Designing a minibinder for a bacterial PRC-barrel protein

The starting design is a 73-residue minibinder that lays one strand alongside a strand of its target, a PRC-barrel domain-containing protein from Dermatophilaceae bacterium Sec6.4. All structures and outcomes here are computed predictions, untested by experiment.

Target sequence: MTHSDSATLYTLGDRGQAVDGSANDVRGREVRDKDGVGIGRVADLLIDDQEKKVRFLLVEHGGFLGFGDTKTLIPVDAVTKITEHEVFIDQSHERVASAPDYAPDLVDDRDHHTSVYSHYGHTPHWSHDYVSPPRLPFMNPPA

Starting design: MIRKIRVWFLFEAYKNGTKEFILFPKTYEVDLSEINLDDLEARIEEKGWEEFREEYPDEYDDDTEQTFYLSQQ

Modelled complex:
Amino acid sequence: MTHSDSATLYTLGDRGQAVDGSANDVRGREVRDKDGVGIGRVADLLIDDQEKKVRFLLVEHGGFLGFGDTKTLIPVDAVTKITEHEVFIDQSHERVASAPDYAPDLVDDRDHHTSVYSHYGHTPHWSHDYVSPPRLPFMNPPA
Amino acid sequence: MIRKIRVWFLFEAYKNGTKEFILFPKTYEVDLSEINLDDLEARIEEKGWEEFREEYPDEYDDDTEQTFYLSQQ
Repeated sequence: MTHSDSATLYTLGDRGQAVDGSANDVRGREVRDKDGVGIGRVADLLIDDQEKKVRFLLVEHGGFLGFGDTKTLIPVDAVTKITEHEVFIDQSHERVASAPDYAPDLVDDRDHHTSVYSHYGHTPHWSHDYVSPPRLPFMNPPA
Repeated sequence: MIRKIRVWFLFEAYKNGTKEFILFPKTYEVDLSEINLDDLEARIEEKGWEEFREEYPDEYDDDTEQTFYLSQQ
């Protein structure tokens, strides 16, 4: 029996929610790898409902060379730069191309999330020694 | 006593009149018995600028601003 509000993730899209406060939503922005190579677009954000923090970007890779028509999760911890139109990450496009595929029934799947963190070499957000990145205007979940 | 201090750096950096946000984490080992808080924060700020300028040499305007966030261990 699973019983913990602290472990529940959801997407903004599934709840029909907008990013708080504006046109500053990162959804729709291009995602670029550590060398500036385009890898997809931010399709949605996965939110930790207990702490009200973004945990993952849901990135759709359709139309980009070598990726096919797939979506993957990228930990928010991998974000290195956000511009008006783009989000940059600390990973190569080759690493992203080999990441586990996402499907909607995996939104709150801890085994899948463990795989994603392990794939990218980032500390899982539920670890007791985890340190969260700062909140940014472009990724504020609703109150 | 040596402690690990986790820091997230945030830079609000300007290039050609547009603002960009740059983020990176760092972890430092600090002997807290040998440094006061003001000196620690000044050294962290200096380290943040060293990292930023090494990663982005001559890329952003001089009016770039740094903020850093300490987390408890």

On the binder's second strand, F21 and L23 form backbone hydrogen bonds with target I82 and T80, while E20 and I22 rest against target T83 and K81. R6, W8 and L10 on the first strand and Y69 and S71 on the third meet the target loop running from V131 to L136. Every change is made in the binder, starting from the best version so far, called the working design.

What happens with F21Y and Y69N, where the old rings touch target F138 and P134, respectively? The pair is predicted to be neutral and is not kept. Y21 retains the backbone pairing and meets target I82, L136 and P137, N69 hydrogen-bonds to the backbone of target S132 and P133, and binder R6 gains a salt bridge to target D129. These added contacts bring no evident gain.

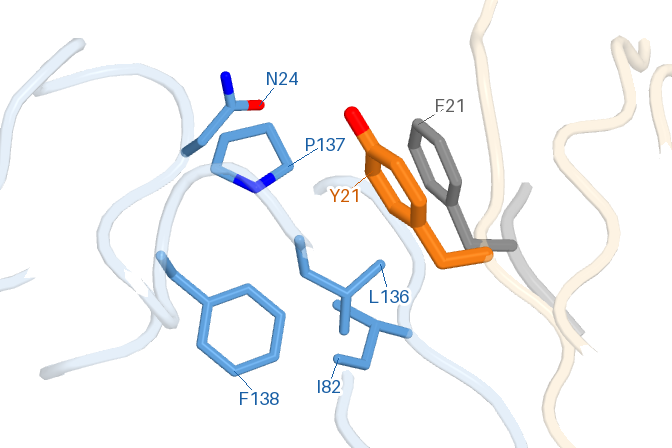
F21Y is shown near target I82, L136, P137 and F138, with the old side chain gray, the new one orange and target residues blue. In every panel, a dashed line is a polar contact in that particular model; the text follows the consensus of the predictions, so the two can differ.

W8 lies against target D77 and S132 through P134, and E20 against T83. How does a variant with W8R and E20D fare? It ranks far lower, and the binder cannot be placed reliably. Putting a charge against the target's prolines may be costly, but the shorter acid at position 20 could also be responsible.

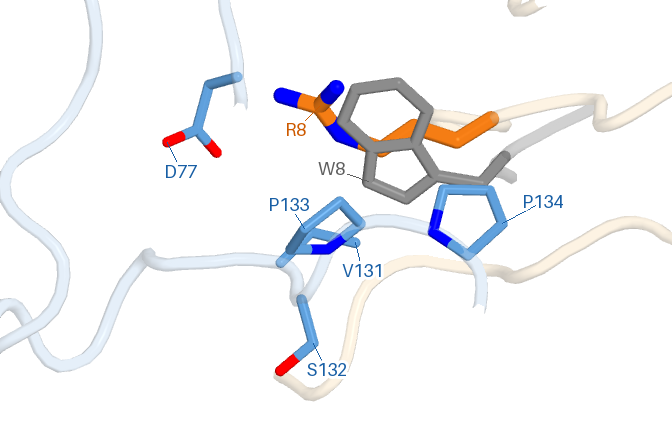
W8R is shown with target D77 and V131 through P134.

What about L10W and E20A, which replace residues touching target L136 and T83? This variant is expected to be a weaker binder. W10 sits against target P134 and A20 against K81, so the loss of either original contact may contribute.

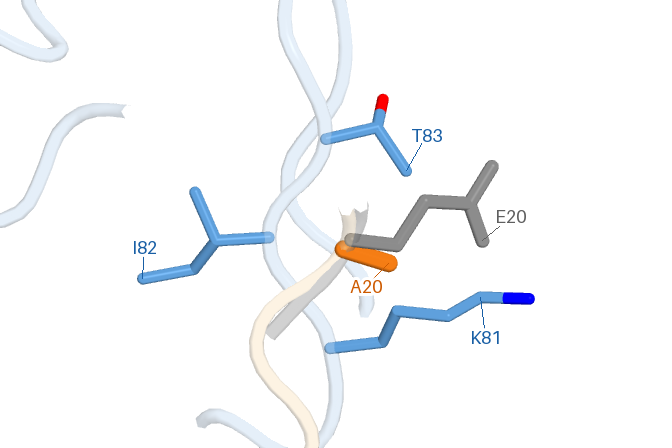
E20A appears beside target K81, I82 and T83.

Suppose E12L, at a first-strand position with no lasting target contact, accompanies F21Y beside target F138. What follows? The changes are predicted to be damaging. Y21 keeps its backbone bond and touches target P137, while L12 stays out of the interface. The contacts offer no clear explanation.

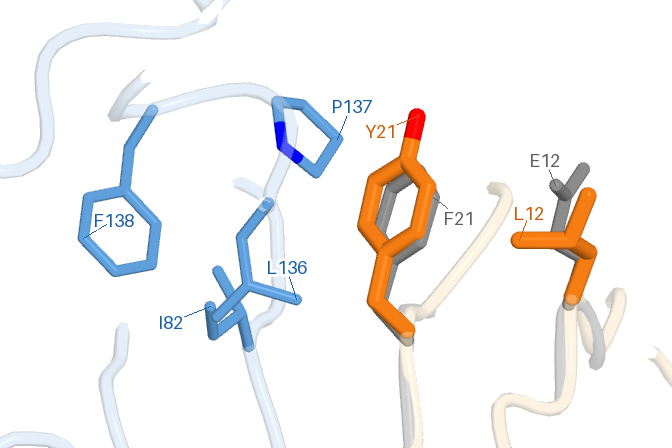
F21Y and E12L are shown with target I82 and L136 through F138.

F21, Y69 and S71 touch target F138, P134 and V131, respectively. What is the effect of F21R, Y69M and S71D? Together they are expected to reduce affinity sharply. No dependable bound arrangement emerges. Two new charges beside nonpolar target residues are a plausible cause, though no change is tested separately.

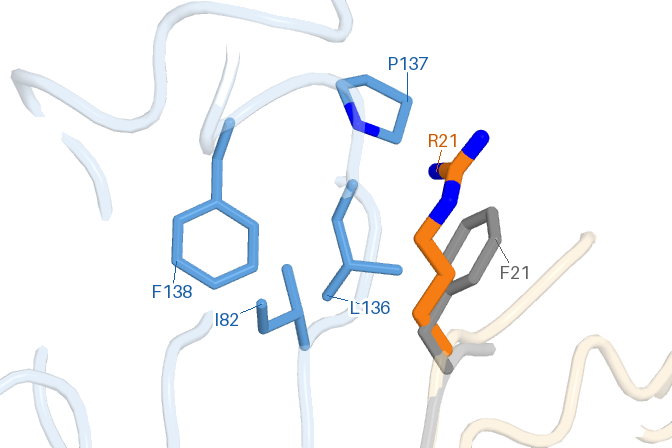
F21R is drawn with target I82 and L136 through F138.

How do E20K and E59N fare, given that E20 rests on target T83 and the loop residue E59 only grazes K81? They are predicted to be strongly deleterious, leaving the binder's position uncertain. Removing two acids and adding a lysine may make this region too positive to sit beside target K81.

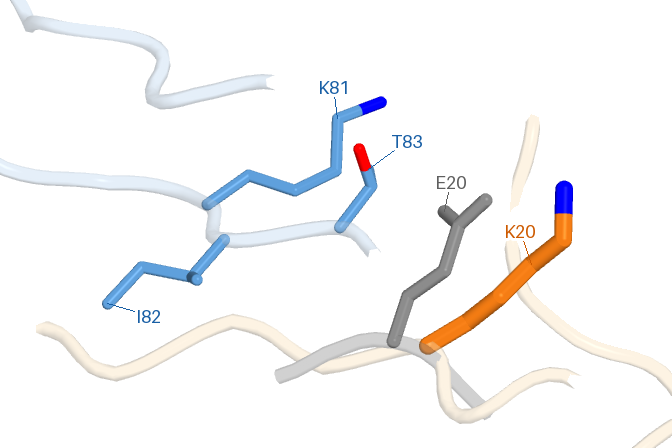
E20K is shown near target K81, I82 and T83, with the variant overlaid on the earlier design's pose.

F21 touches target F138, L23 meets V79 and L136, and Y69 covers P134. What comes of F21L, L23F and Y69W? The variant ranks lower. L21 touches target P137, F23 adds packing against T80 and I82, and W69 stays on P134. The backbone pairing survives, so the cost may lie in losing the ring at 21 or adding bulk elsewhere.

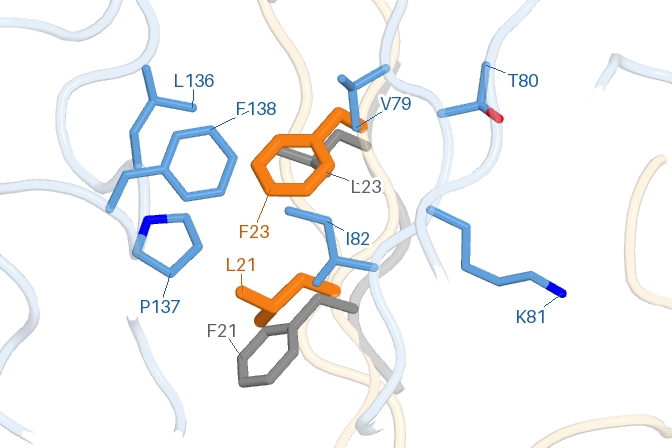
L23F and F21L appear with target V79 through I82 and L136 through F138.

What if L23F, beside target V79 and L136, comes with Y56R and Y69V, replacing a loop tyrosine that brushes target K81 and the tyrosine on P134? This set is predicted to be tolerated, and the starting design remains the working design. F23 again reaches target T80 and I82, V69 touches P134, and R56 has no lasting contact, while binder W8 picks up target V131. Position 23 can apparently hold a larger hydrophobic group, and position 69 need not be aromatic.

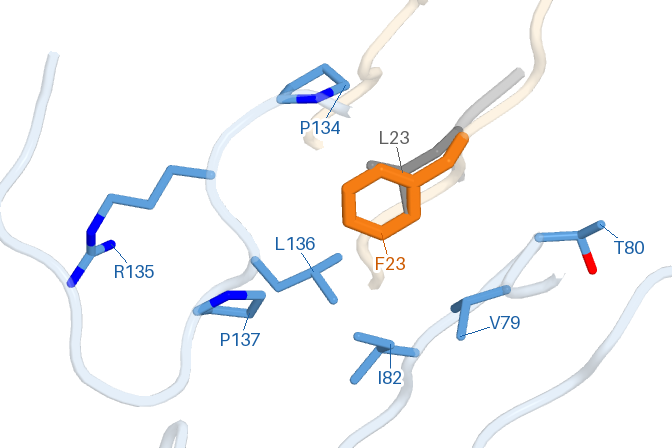
L23F is shown with target V79, T80, I82 and P134 through P137.

Binder P25, on the second strand, makes no lasting target contact. What does P25R do alongside F21Y and Y69N, which alter the rings on target F138 and P134? The combination is predicted to be advantageous and becomes the working design. R25 hydrogen-bonds to target H122 and the backbone of D77, and forms a salt bridge with D90. Y21 lies against target I82 and L136, and N69 bonds to the backbone of S132 and P133. Binder R6 bridges to target D129, and W8 gains a contact with target V131 as S71 loses one. Because F21Y and Y69N were neutral together, P25R makes the difference in this setting, probably by reaching polar groups that proline cannot engage.

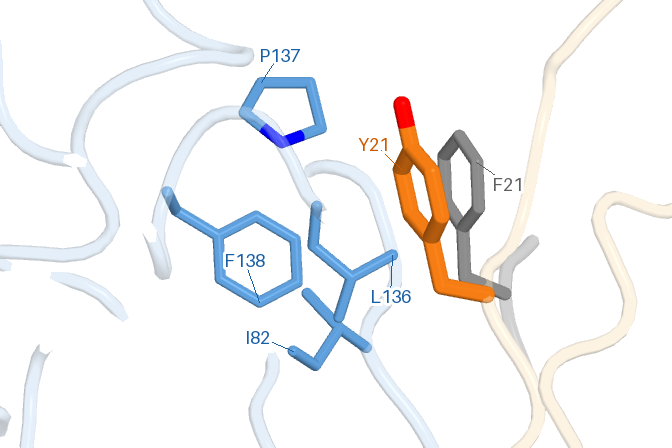
F21Y is drawn beside target I82 and L136 through F138.

W8 now spans target D77 and V131 through P134, L23 touches V79, T80 and L136, and N69 bonds to the target loop's backbone. How do W8L, L23S and N69V compare? The variant is expected to be a much weaker binder. L8 touches only target P133, S23 trades its packing for a hydrogen bond to the V79 backbone, and V69 trades hydrogen bonds for packing on V131 and P134. Binder Y21 also loses its side-chain contacts. Thinner hydrophobic packing along the paired strands is a likely contributor.

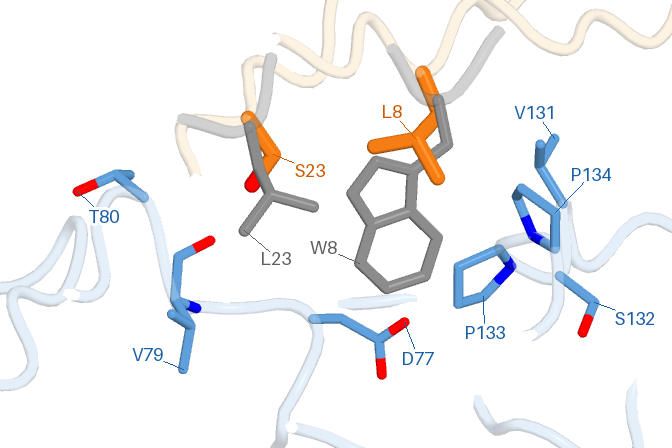
W8L and L23S appear with target D77, V79, T80 and V131 through P134.

E20 rests on target T83, R25 engages D77, D90 and H122, and N69 bonds to S132 and P133. Where do E20H, R25K and N69H leave the design? It ranks lower. H20 still touches target T83, but K25 has no lasting contact and H69 merely rests on P134. The bridge from binder R6 to target D129 and some L23 packing disappear, although binder E59 gains a bridge to target K81. Lysine's charge alone seems unable to sustain arginine's hydrogen-bond network, which may be part of the cost.

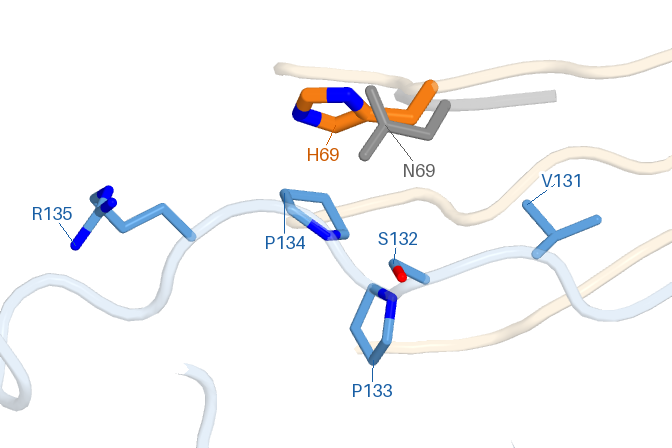
N69H is shown with target V131 through R135.

What results from W8F, L10F and R25E, when W8 spans target D77 and V131 through P134, L10 touches P134 and L136, and R25 engages D77, D90 and H122? The changes are expected to reduce affinity. Both phenylalanines keep most or all of the earlier contacts, but E25 puts a negative charge near target D77. Repulsion there, together with the lost arginine bonds, is the likeliest reason, though it is not isolated.

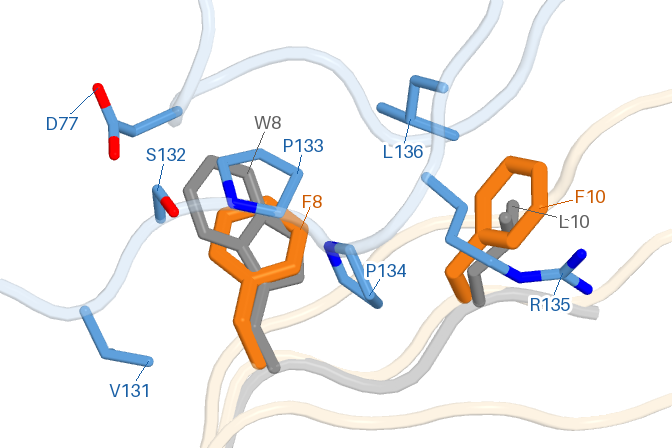
W8F and L10F are drawn with target D77 and V131 through L136.

T18, on the binder's second strand, only brushes target E84. What happens when T18K joins W8V, which replaces the ring lying across target D77 and V131 through P134? The pair is predicted to be beneficial, and both changes enter the working design. K18 forms a salt bridge with target E84, V8 fits against V131, P133 and P134, and binder R25 and N69 gain packing on target D77 and P134. The new charge pair may help, and valine suits a strand while preserving loop contact, but their shares cannot be separated.

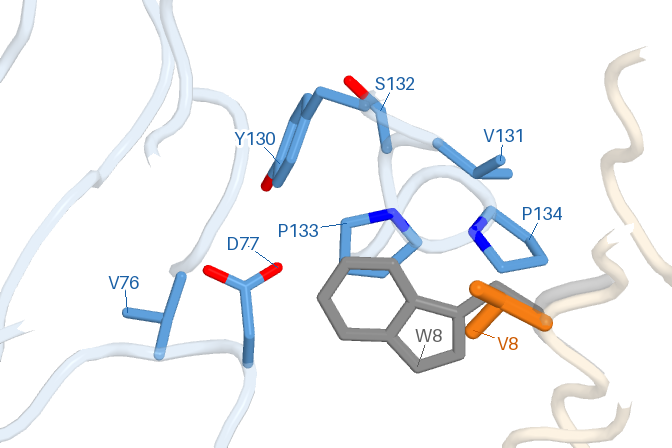
W8V appears with target V76, D77 and Y130 through P134.

Neither E29 on the binder's second strand nor D39 in its first helix keeps contact with the target. What do E29N and D39E do? They are predicted to be neutral and are left behind. The replacements also stay clear of the interface, which probably explains the result.

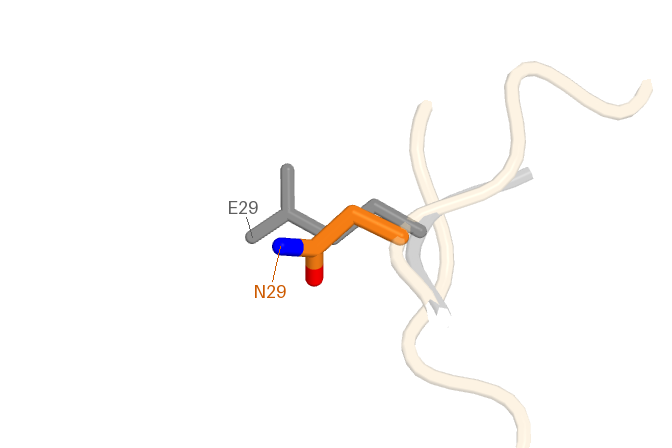
E29N is shown, with no target residue near enough to draw.

L23 now lies against target V79 and T80, while the binder's helical E55 has no lasting target contact. How do L23I and E55R fare? The variant ranks about level, so the working design stands. I23 preserves the packing and backbone bond, and R55 finds no partner, suggesting that isoleucine can do leucine's job here.

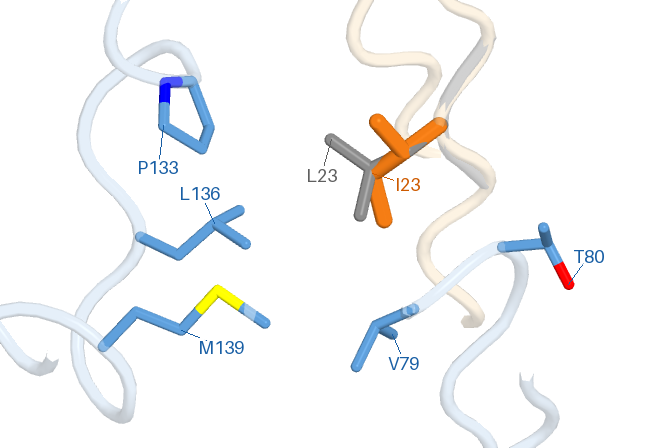
L23I is drawn with target V79, T80, P133, L136 and M139.

And if L23I, beside target V79 and T80, is paired with N36S in a binder loop outside the interface? These changes are predicted to be tolerated and are not adopted. I23 also reaches target L136 this time, apparently to little effect, and S36 remains unengaged.

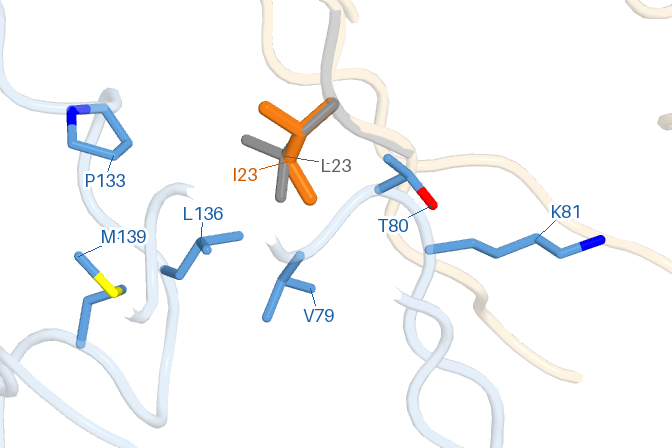
L23I appears near target V79 through K81, P133, L136 and M139.

T67, on the binder's third strand, grazes target P134. What does T67E bring when combined with L23I beside target V79 and T80? Affinity is expected to stay about the same, and neither change is kept. E67 rests on target P134 and forms a salt bridge with R135, while I23 holds T80 but loses V79. The gain and loss may cancel, or the bridge may barely repay the cost of drawing its charges out of water.

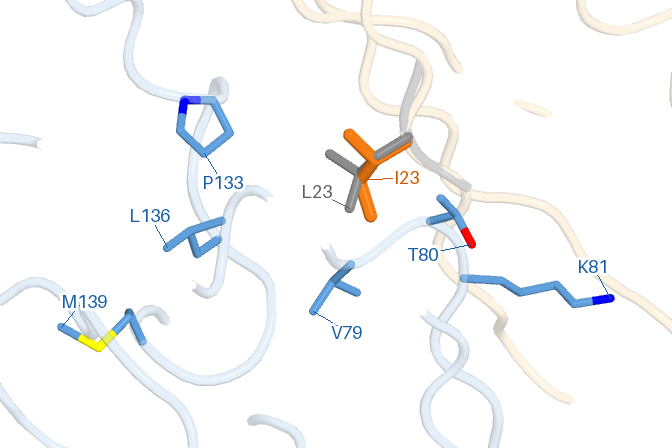
L23I is shown among target V79, T80, K81, P133, L136 and M139.

The best design overall carries W8V, T18K, F21Y, P25R and Y69N. It ranks far higher than the starting design, and its interface is predicted with confidence.

Final design: MIRKIRVVFLFEAYKNGKKEYILFRKTYEVDLSEINLDDLEARIEEKGWEEFREEYPDEYDDDTEQTFNLSQQ

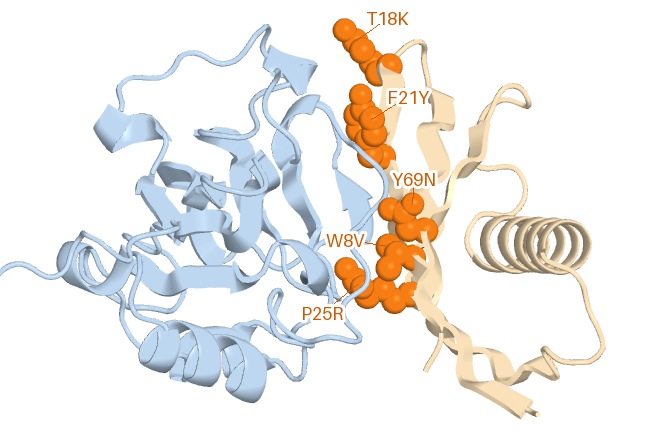
The final complex shows the target in pale blue and the binder in pale orange, with side chains that differ from the start as orange spheres.

For this target, the predictions favor a binder strand that pairs with target I82 and T80 through positions 21 and 23. An aromatic residue suits 21, and 23 accepts hydrophobic leucine, isoleucine or, in one combination, phenylalanine. Positive residues flank this pairing: lysine at 18 meets target E84, and arginine at 25, the best-isolated gain, ends up bridging to target D77 and bonding to its backbone.

Along the target loop, the favored design uses valine at 8 and leucine at 10 for nonpolar packing, asparagine at 69 for hydrogen bonds to the backbone of target S132 and P133, and arginine at 6 to pair with target D129. Glutamate at 20 seems worth keeping, since every variant replacing it ranks lower. The predictions also argue against arginine at 8 or 21, serine at 23, and glutamate or lysine at 25, although each of these warnings comes from variants carrying several changes.